The target is the Gins51 C-terminal domain-containing protein from unclassified Candidatus Bathyarchaeota.

Target sequence: MYDELYKAWVKEKERVDLQPLPRDFYSKLAAYMKRIEEESRMLDKRTVKGRAMLKEEENAKRLIEDLARTRLEKIIHAVMEEEVISTTILSDEEASLYENLTSEIESYRSLVKKVLRGQKPEGGRRTSRKGMIVVRILKDVPAIIGADMKTYGPFKPEDVAALPQENARLLIKQGVATEIETV

Starting binder sequence: MDFEKMTIEELEKELEKLIISYNEVADIFQELLENGSEEEVKELTDRIQGLLAFQPAEIKNAIEALKRKKS

Folding the sequences together gives this model.
């Protein structure tokens, strides 16, 4: 897997056009990264094999980050220039991103057209509670600064709180809160 | 790494880190060849040789970015 990753990185860095990737490329990379991290952790870092596996992990992370960044820049450029990207070039995750970016850019261009015609654009609501998630607290949580710069908590188990989406998702991922759907 | 957004000083420091990292991989390979068992050499040679390619490629990119900033 490392050789495949390195070759993809070289092609992407050397060429202007977005290079083809398999649909499952990032899924395979995630499995690869999990495997080499587990193998590296179990090895004695003083041995040749242990040090080599640590370096493979370090190189792979840098390769993935730079490859993904380079491809994102090319995808964004294509969307901005209204260039069509063949679906055979994109991974599954990138195809979803491309579709979403295209839709959002089209919406923004529609806004500009309305403004040019003297038409009042449809308002966005910045103060909507849509950005808040109601959660049930499962464990003690110290006071935190929310994404809106407001202080929330401290909380105890079984407290119910409305939190900014970013903060709520973090607590849910950590297993210290669960989302309550409003009927 | 986005070398174009770095200052000349930052990029020079990053270049030094890349050279050190390359030398670390080269030292691992030299130790394998000098002290490795027959099994270790067979297992690891191709893998470590593959790792030796990344740092020179990034060093080249960093040098090119540094030249653009100094011109």
């Amino acid at each position: 897997m490392y050789d495949e990753l390195y070759k993809a990185w070289v092609k992407e860095k050397e060429r202007v056009d977005l290079q083809p990737l398999p649909r499952d490329f990032y899924s395979k990379l995630a499995a690869y990264m999990k495997r080499i991290e587990e193998e590296s952790r179990m090895l004695d870092k003083r041995t040749v094999k242990g040090r080599a596996m640590l370096k493979e992990e370090e190189n792979a992370k840098r390769l993935i980050e730079d490859l993904a960044r380079t491809r994102l820049e090319k995808i964004i450029h294509a969307v901005m220039e209204e260039e069509v990207i063949s679906t055979t070039i994109l991974s599954d995750e990138e195809a979803s991103l491309y579709e979403n970016l295209t839709s959002e850019i089209e919406s923004y261009r529609s806004l500009v057209k309305k403004v040019l015609r003297g038409q009042k654009p449809e308002g966005g609501r910045r103060t909507s509670r849509k950005g808040m998630i109601v959660v049930r607290i499962l464990k003690d949580v110290p006071a935190i600064i929310g994404a809106d710069m407001k202080t929330y908590g401290p909380f105890k188990p079984e407290d119910v709180a409305a939190l900014p989406q970013e903060n709520a998702r973090l607590l849910i991922k950590q297993g210290v809160a669960t989302e309550i759907e409003t009927v | 790494m986005d070398f174009e957004k770095m200052t000349i000083e930052e990029l020079e420091k990053e270049l030094e880190k890349l050279i050190i990292s390359y030398n670390e991989v080269a030292d691992i390979f030299q130790e394998l060849l000098e002290n490795g068992s027959e099994e270790e050499v067979k297992e690891l040679t191709d893998r470590i040789q593959g790792l030796l390619a990344f740092q020179p490629a990034e060093i080249k990119n960093a040098i090119e970015a540094l030249k653009r900033k100094k011109s």

Every structure and every change in binding described here is the output of a computational model; none of it has been observed in an experiment.

## Design 1: R to K at position 47

This design makes one mutation on the binder's helix 2, R to K at position 47. It is favored by the calculation and enters the working design. The original R47 rests against the target's M53 and forms a salt bridge with the target's E56. K47 gives up the M53 contact but keeps the salt bridge. Lysine is also positively charged, so the likely lesson is that the charge facing E56 matters more here than the extra contact.

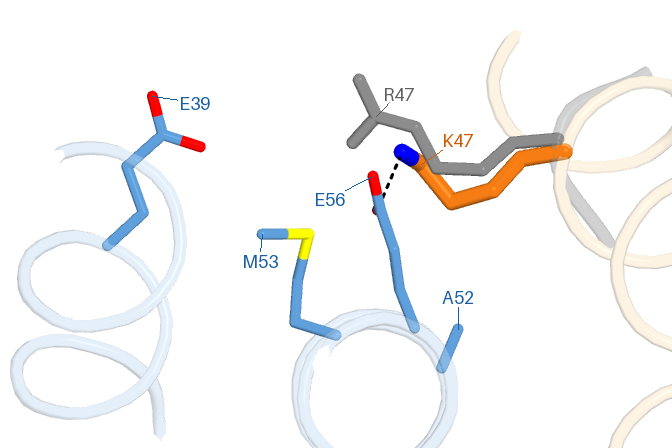
R to K at position 47, old side chain gray and new one orange, with the target's E39, A52, M53 and E56 in blue. Each close-up shows one of several predicted models, with close polar atoms joined by dashes; the text counts only contacts that most of the models share.

## Design 2: E to F at position 24, E to V at position 43

Two acids change together, E24 on helix 1 to F and E43 on helix 2 to V. The pair is strongly disfavored by the calculation, and the working design stays as it was. There, E24 pairs with the target's K55 and E43 with the target's K49, both as salt bridges. The model cannot place either replacement reliably, so no new contacts can be read. Uncharged side chains cannot form these salt bridges, which probably contributes, but the pair doesn't show which mutation costs more.

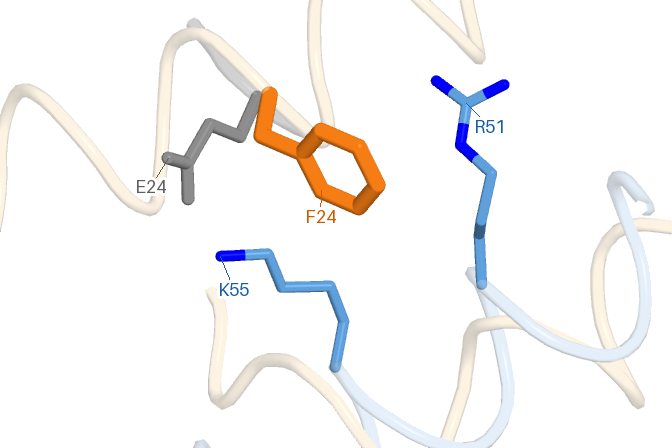
E to F at position 24, laid onto the earlier design's pose, near the target's R51 and K55.

## Design 3: D to M at position 2, L to V at position 44

Here D2, in the binder's opening loop, becomes M, and L44 on helix 2 becomes V. Together they are strongly disfavored by the calculation, so neither is kept. D2 forms a salt bridge with the target's R69, though it also sits near E73, which shares its negative charge. M2 still touches R69 but has no charge to offer. V44, a smaller side chain, keeps K49 and loses V48. Elsewhere, M1 gains a contact with D66, while I48 loses A52 and L51 loses its backbone hydrogen bond to N59. The damage is spread out, and its source can't be assigned to one mutation.

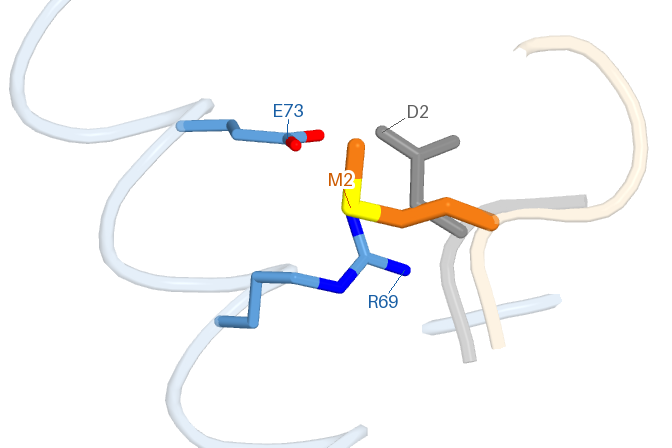
D to M at position 2, beside the target's R69 and E73.

## Design 4: E to S at position 43

Position 43 changes alone this time, from E to S. The calculation neither favors nor disfavors it, and the working design keeps E43. The glutamate's salt bridge with the target's K49 disappears, and S43 makes no lasting contact with the target. Since losing the bridge costs nothing noticeable, it probably adds little to the predicted binding.

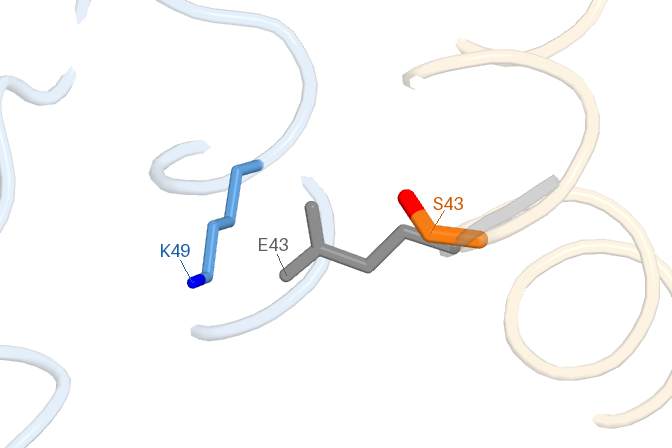
E to S at position 43, with the target's K49.

## Design 5: L to K at position 32, L to M at position 44

This design alters two leucines, L32 on helix 1 to K and L44 on helix 2 to M. The combination is strongly disfavored by the calculation and is dropped. In the working design both leucines lie against the target's V48, and L44 also touches K49. Neither new side chain is placed with confidence. A charged lysine is a poor match for greasy V48, which may be part of the problem, but the methionine's share remains unknown.

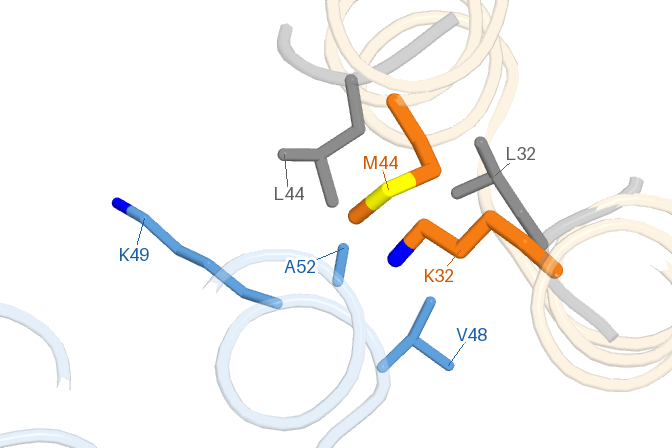
L to K at position 32 and L to M at position 44, around the target's V48, K49 and A52.

## Design 6: I to F at position 28

On helix 1, I28 becomes F. The calculation sees no clear difference, so I28 remains. Isoleucine rests against the target's R51; the larger phenylalanine keeps that contact and also reaches A52. The binder's L51 gains a contact with A52 as well. These additions bring no predicted benefit, a reminder that more contacts need not mean tighter binding.

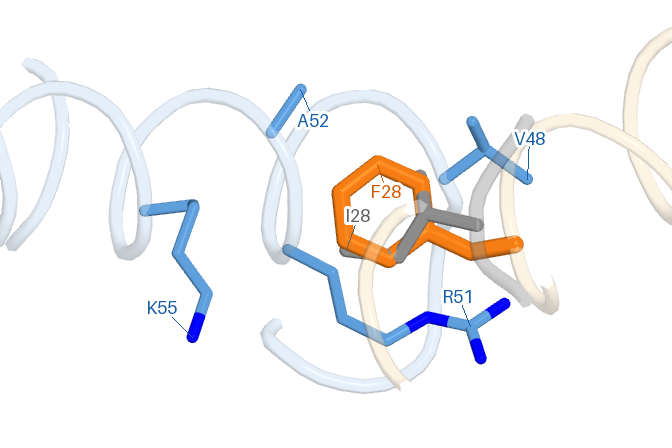
I to F at position 28, among the target's V48, R51, A52 and K55.

## Design 7: V to A at position 25, E to M at position 58

V25 on helix 1 becomes A, and E58 on helix 2 becomes M. The pair is disfavored by the calculation, and both original residues stay. A25 still touches the target's K55, and M58 still lies against W9. M58 also removes a negative charge from beside the target's D66, which might have been expected to help. The binder's S21 even gains hydrogen bonds to the target's K55 and E58, while M1 loses its backbone hydrogen bond to D66. That loss may contribute, but the contacts don't settle the matter.

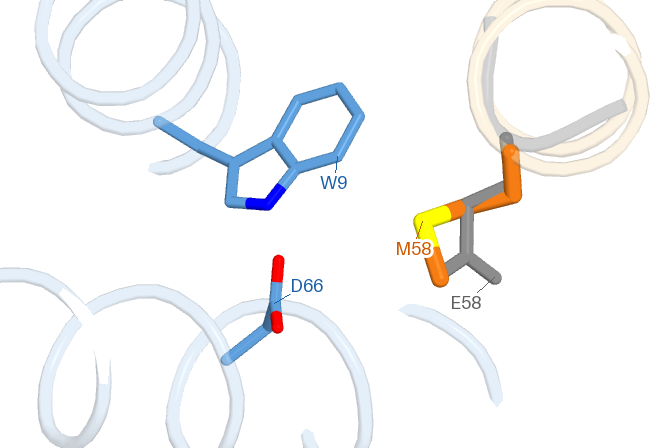
E to M at position 58, near the target's W9 and D66.

## Design 8: S to N at position 21

The single mutation here is S to N at position 21, on helix 1. It is disfavored by the calculation, and S21 is retained. The serine only grazes the target's K55 and R62. The asparagine is just as peripheral, grazing K55 and the target's E58 instead. Contacts this slight don't explain the result; the larger side chain may simply fit less well at this edge.

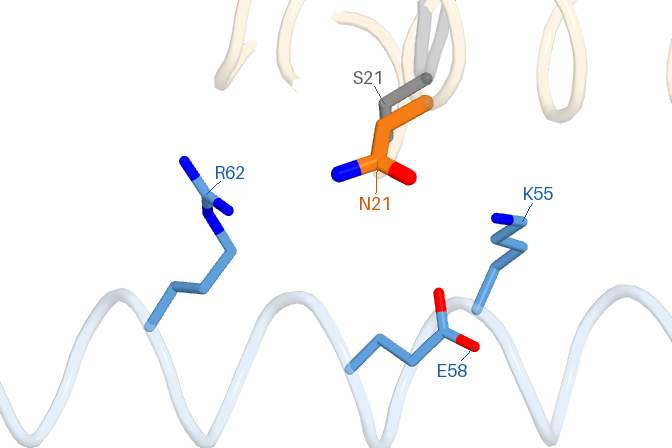
S to N at position 21, with the target's K55, E58 and R62.

## Design 9: I to L at position 28

Position 28 returns, now with I to L. Once more the calculation shows no real preference, and the working design keeps its isoleucine. L28 holds the contact with the target's R51 and adds V48 and A52. As with phenylalanine at this position, the wider contact goes unrewarded. The site seems to accept greasy side chains of different shapes.

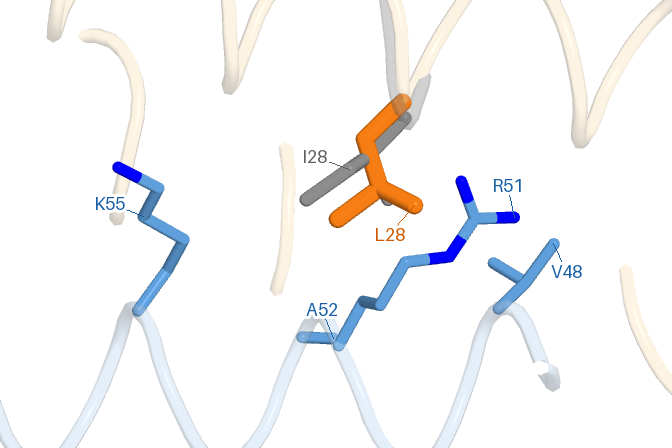
I to L at position 28, among the target's V48, R51, A52 and K55.

## Design 10: V to T at position 25, P to K at position 56

V25 on helix 1 becomes T, and P56 on helix 2 becomes K. The pair is favored by the calculation, and both mutations join K47 in the working design. The contacts do not explain why. T25 has only a faint touch on the target's K55, where valine rested against it, and neither P56 nor K56 makes a lasting contact. Nearby, A53 loses Y6, E58 loses W9, and Q55 trades its hydrogen bond with N59 for simple contact. The benefit may lie within the binder itself, since proline generally suits the inside of a helix less well than lysine, but that is only a possibility.

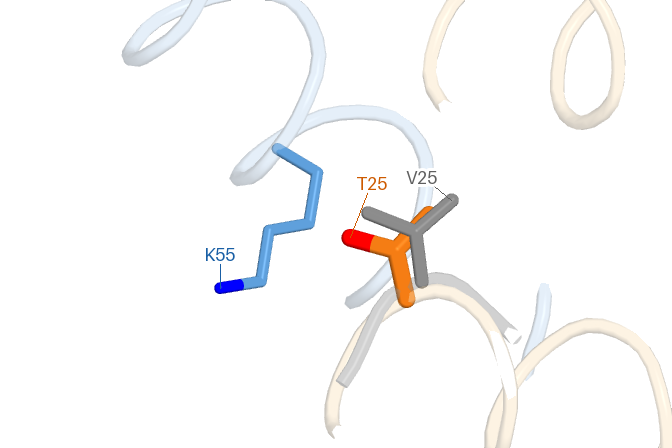
V to T at position 25, beside the target's K55.

## Design 11: F to L at position 54

F54, on helix 2, becomes L. This is disfavored by the calculation, and the phenylalanine stays. F54 sits among the target's Y6, W9, N59, R62 and L63. Leucine keeps all of these except R62, and the neighboring A57 loses its contact with W9. Leucine is greasy too, so the likely shortfall is the missing aromatic ring.

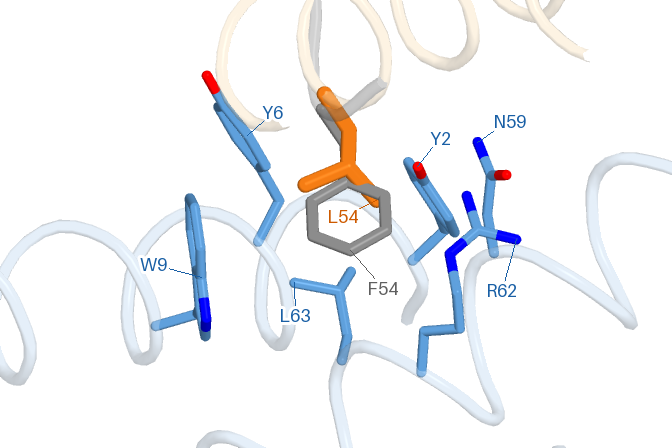
F to L at position 54, within the target's Y2, Y6, W9, N59, R62 and L63.

## Design 12: G to M at position 50, F to D at position 54

Two helix 2 residues change, G50 to M and F54 to D. The pair is strongly disfavored by the calculation and is set aside. M50 gains a firmer contact with the target's Y2, which glycine only brushes. D54 forms hydrogen bonds with Y2 and N59 and still touches Y6 and L63, but loses W9 and R62. A small, charged side chain is probably a poor substitute for an aromatic one in this pocket, though the part played by M50 isn't separated out.

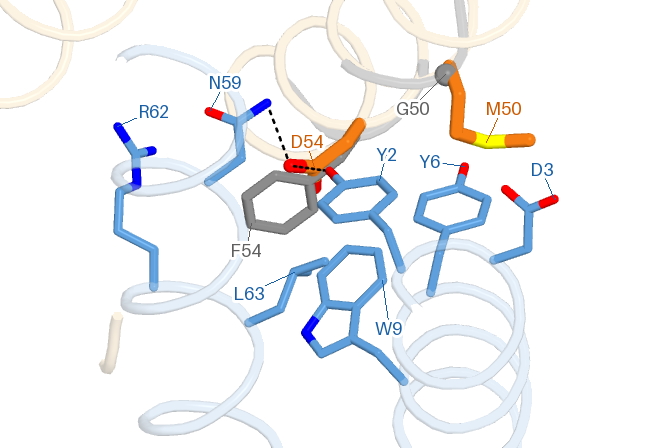
G to M at position 50 and F to D at position 54, with the target's Y2, D3, Y6, W9, N59, R62 and L63.

## Design 13: L to A at position 44, E to H at position 58

L44 and E58, both on helix 2, become A and H. Together they are disfavored by the calculation, so both originals remain. A44 is too short to hold the leucine's contacts with the target's V48 and K49. In the current working design E58 forms a salt bridge with R62; H58 only skims R62 and W9. E43 also loses its salt bridge with K49, while E14 gains one with R62 and I28 gains V48. Those gains don't make up the predicted loss, and the two mutations can't be judged separately.

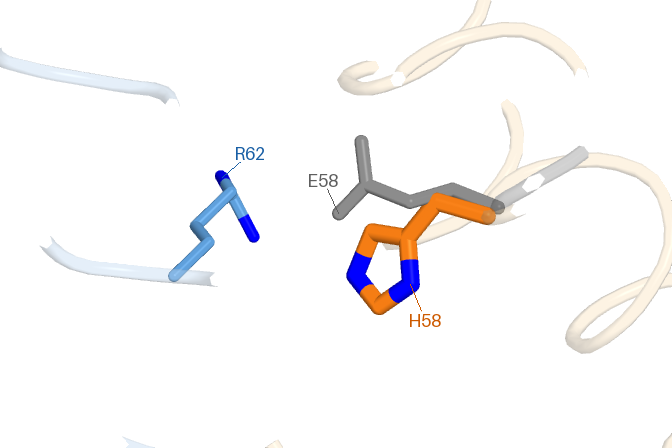
E to H at position 58, facing the target's R62.

## Design 14: Q to M at position 55

Q55, on helix 2, becomes M. The calculation rates the two about equally, and Q55 stays. Both side chains rest against the target's N59. Polar glutamine and greasy methionine do equally well, so this spot appears undemanding.

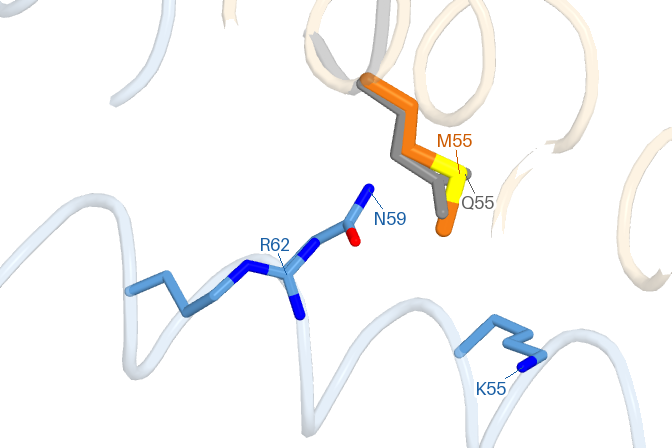
Q to M at position 55, near the target's K55, N59 and R62.

## Design 15: S to E at position 21, E to Y at position 43

S21 on helix 1 becomes E, and E43 on helix 2 becomes Y. The net effect is too small for the calculation to favor either version, so the working design is unchanged. S21's hydrogen bond to the target's K55 gives way to a salt bridge between E21 and R62. Y43 makes no lasting contact, so the bridge to K49 is lost. I28 gains K55, and Q55 regains a hydrogen bond to N59. One salt bridge may offset the other, but the pair can't confirm it.

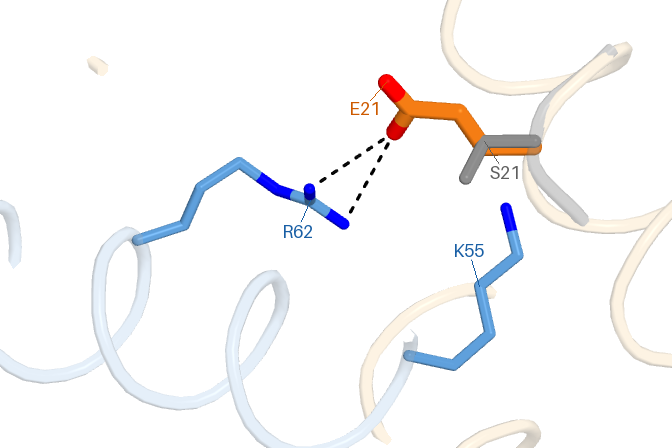
S to E at position 21, with the target's K55 and R62.

## Design 16: F to I at position 54

Position 54 is tested again, with F to I. The mutation is strongly disfavored by the calculation, and F54 is kept. I54 touches the target's Y2, Y6 and L63 but loses W9, N59 and R62. It surrenders more of the pocket than leucine does, which fits its poorer result and again points to the value of an aromatic ring.

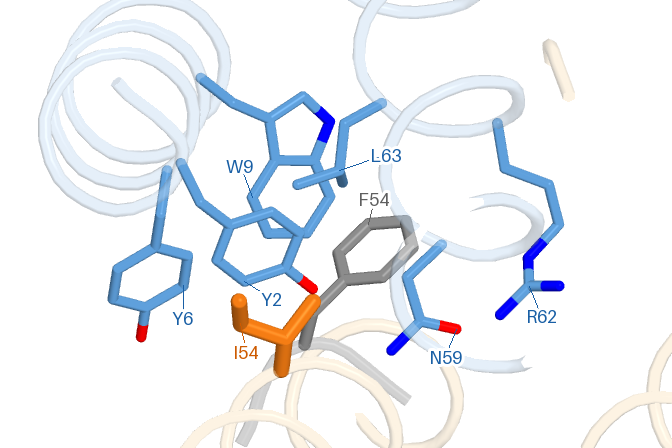
F to I at position 54, within the target's Y2, Y6, W9, N59, R62 and L63.

## The final design

The best design carries three mutations from the start: V to T at position 25, R to K at position 47 and P to K at position 56. Overall, it is strongly favored by the calculation over the starting binder.

Final binder sequence: MDFEKMTIEELEKELEKLIISYNETADIFQELLENGSEEEVKELTDKIQGLLAFQKAEIKNAIEALKRKKS

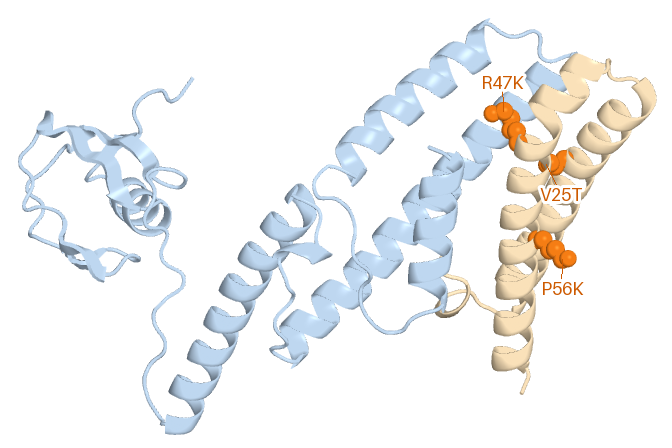
The whole final complex, target pale blue and binder pale orange, with the side chains that differ from the start as orange spheres.

## What this target wants from a binder

The clearest preference is at position 54. The predictions favor an aromatic side chain among the target's Y6, W9, N59, R62 and L63; leucine and isoleucine each lose when tried alone, and aspartate loses alongside another mutation. At position 47, they favor a lysine facing E56.

The leucines at 32 and 44, against V48, look worth keeping, and a charge there looks risky. This advice is tentative, because each was changed only alongside another residue. The same caution covers the acids at 2, 24 and 58, which face R69, K55 and R62.

The acid at 43 seems dispensable: serine alone does as well despite losing the bridge to K49. Position 28 accepts isoleucine, leucine or phenylalanine, and position 55 accepts glutamine or methionine. At position 21, asparagine is best avoided. Threonine at 25 and lysine at 56 are favored as a pair, for reasons the contacts don't reveal.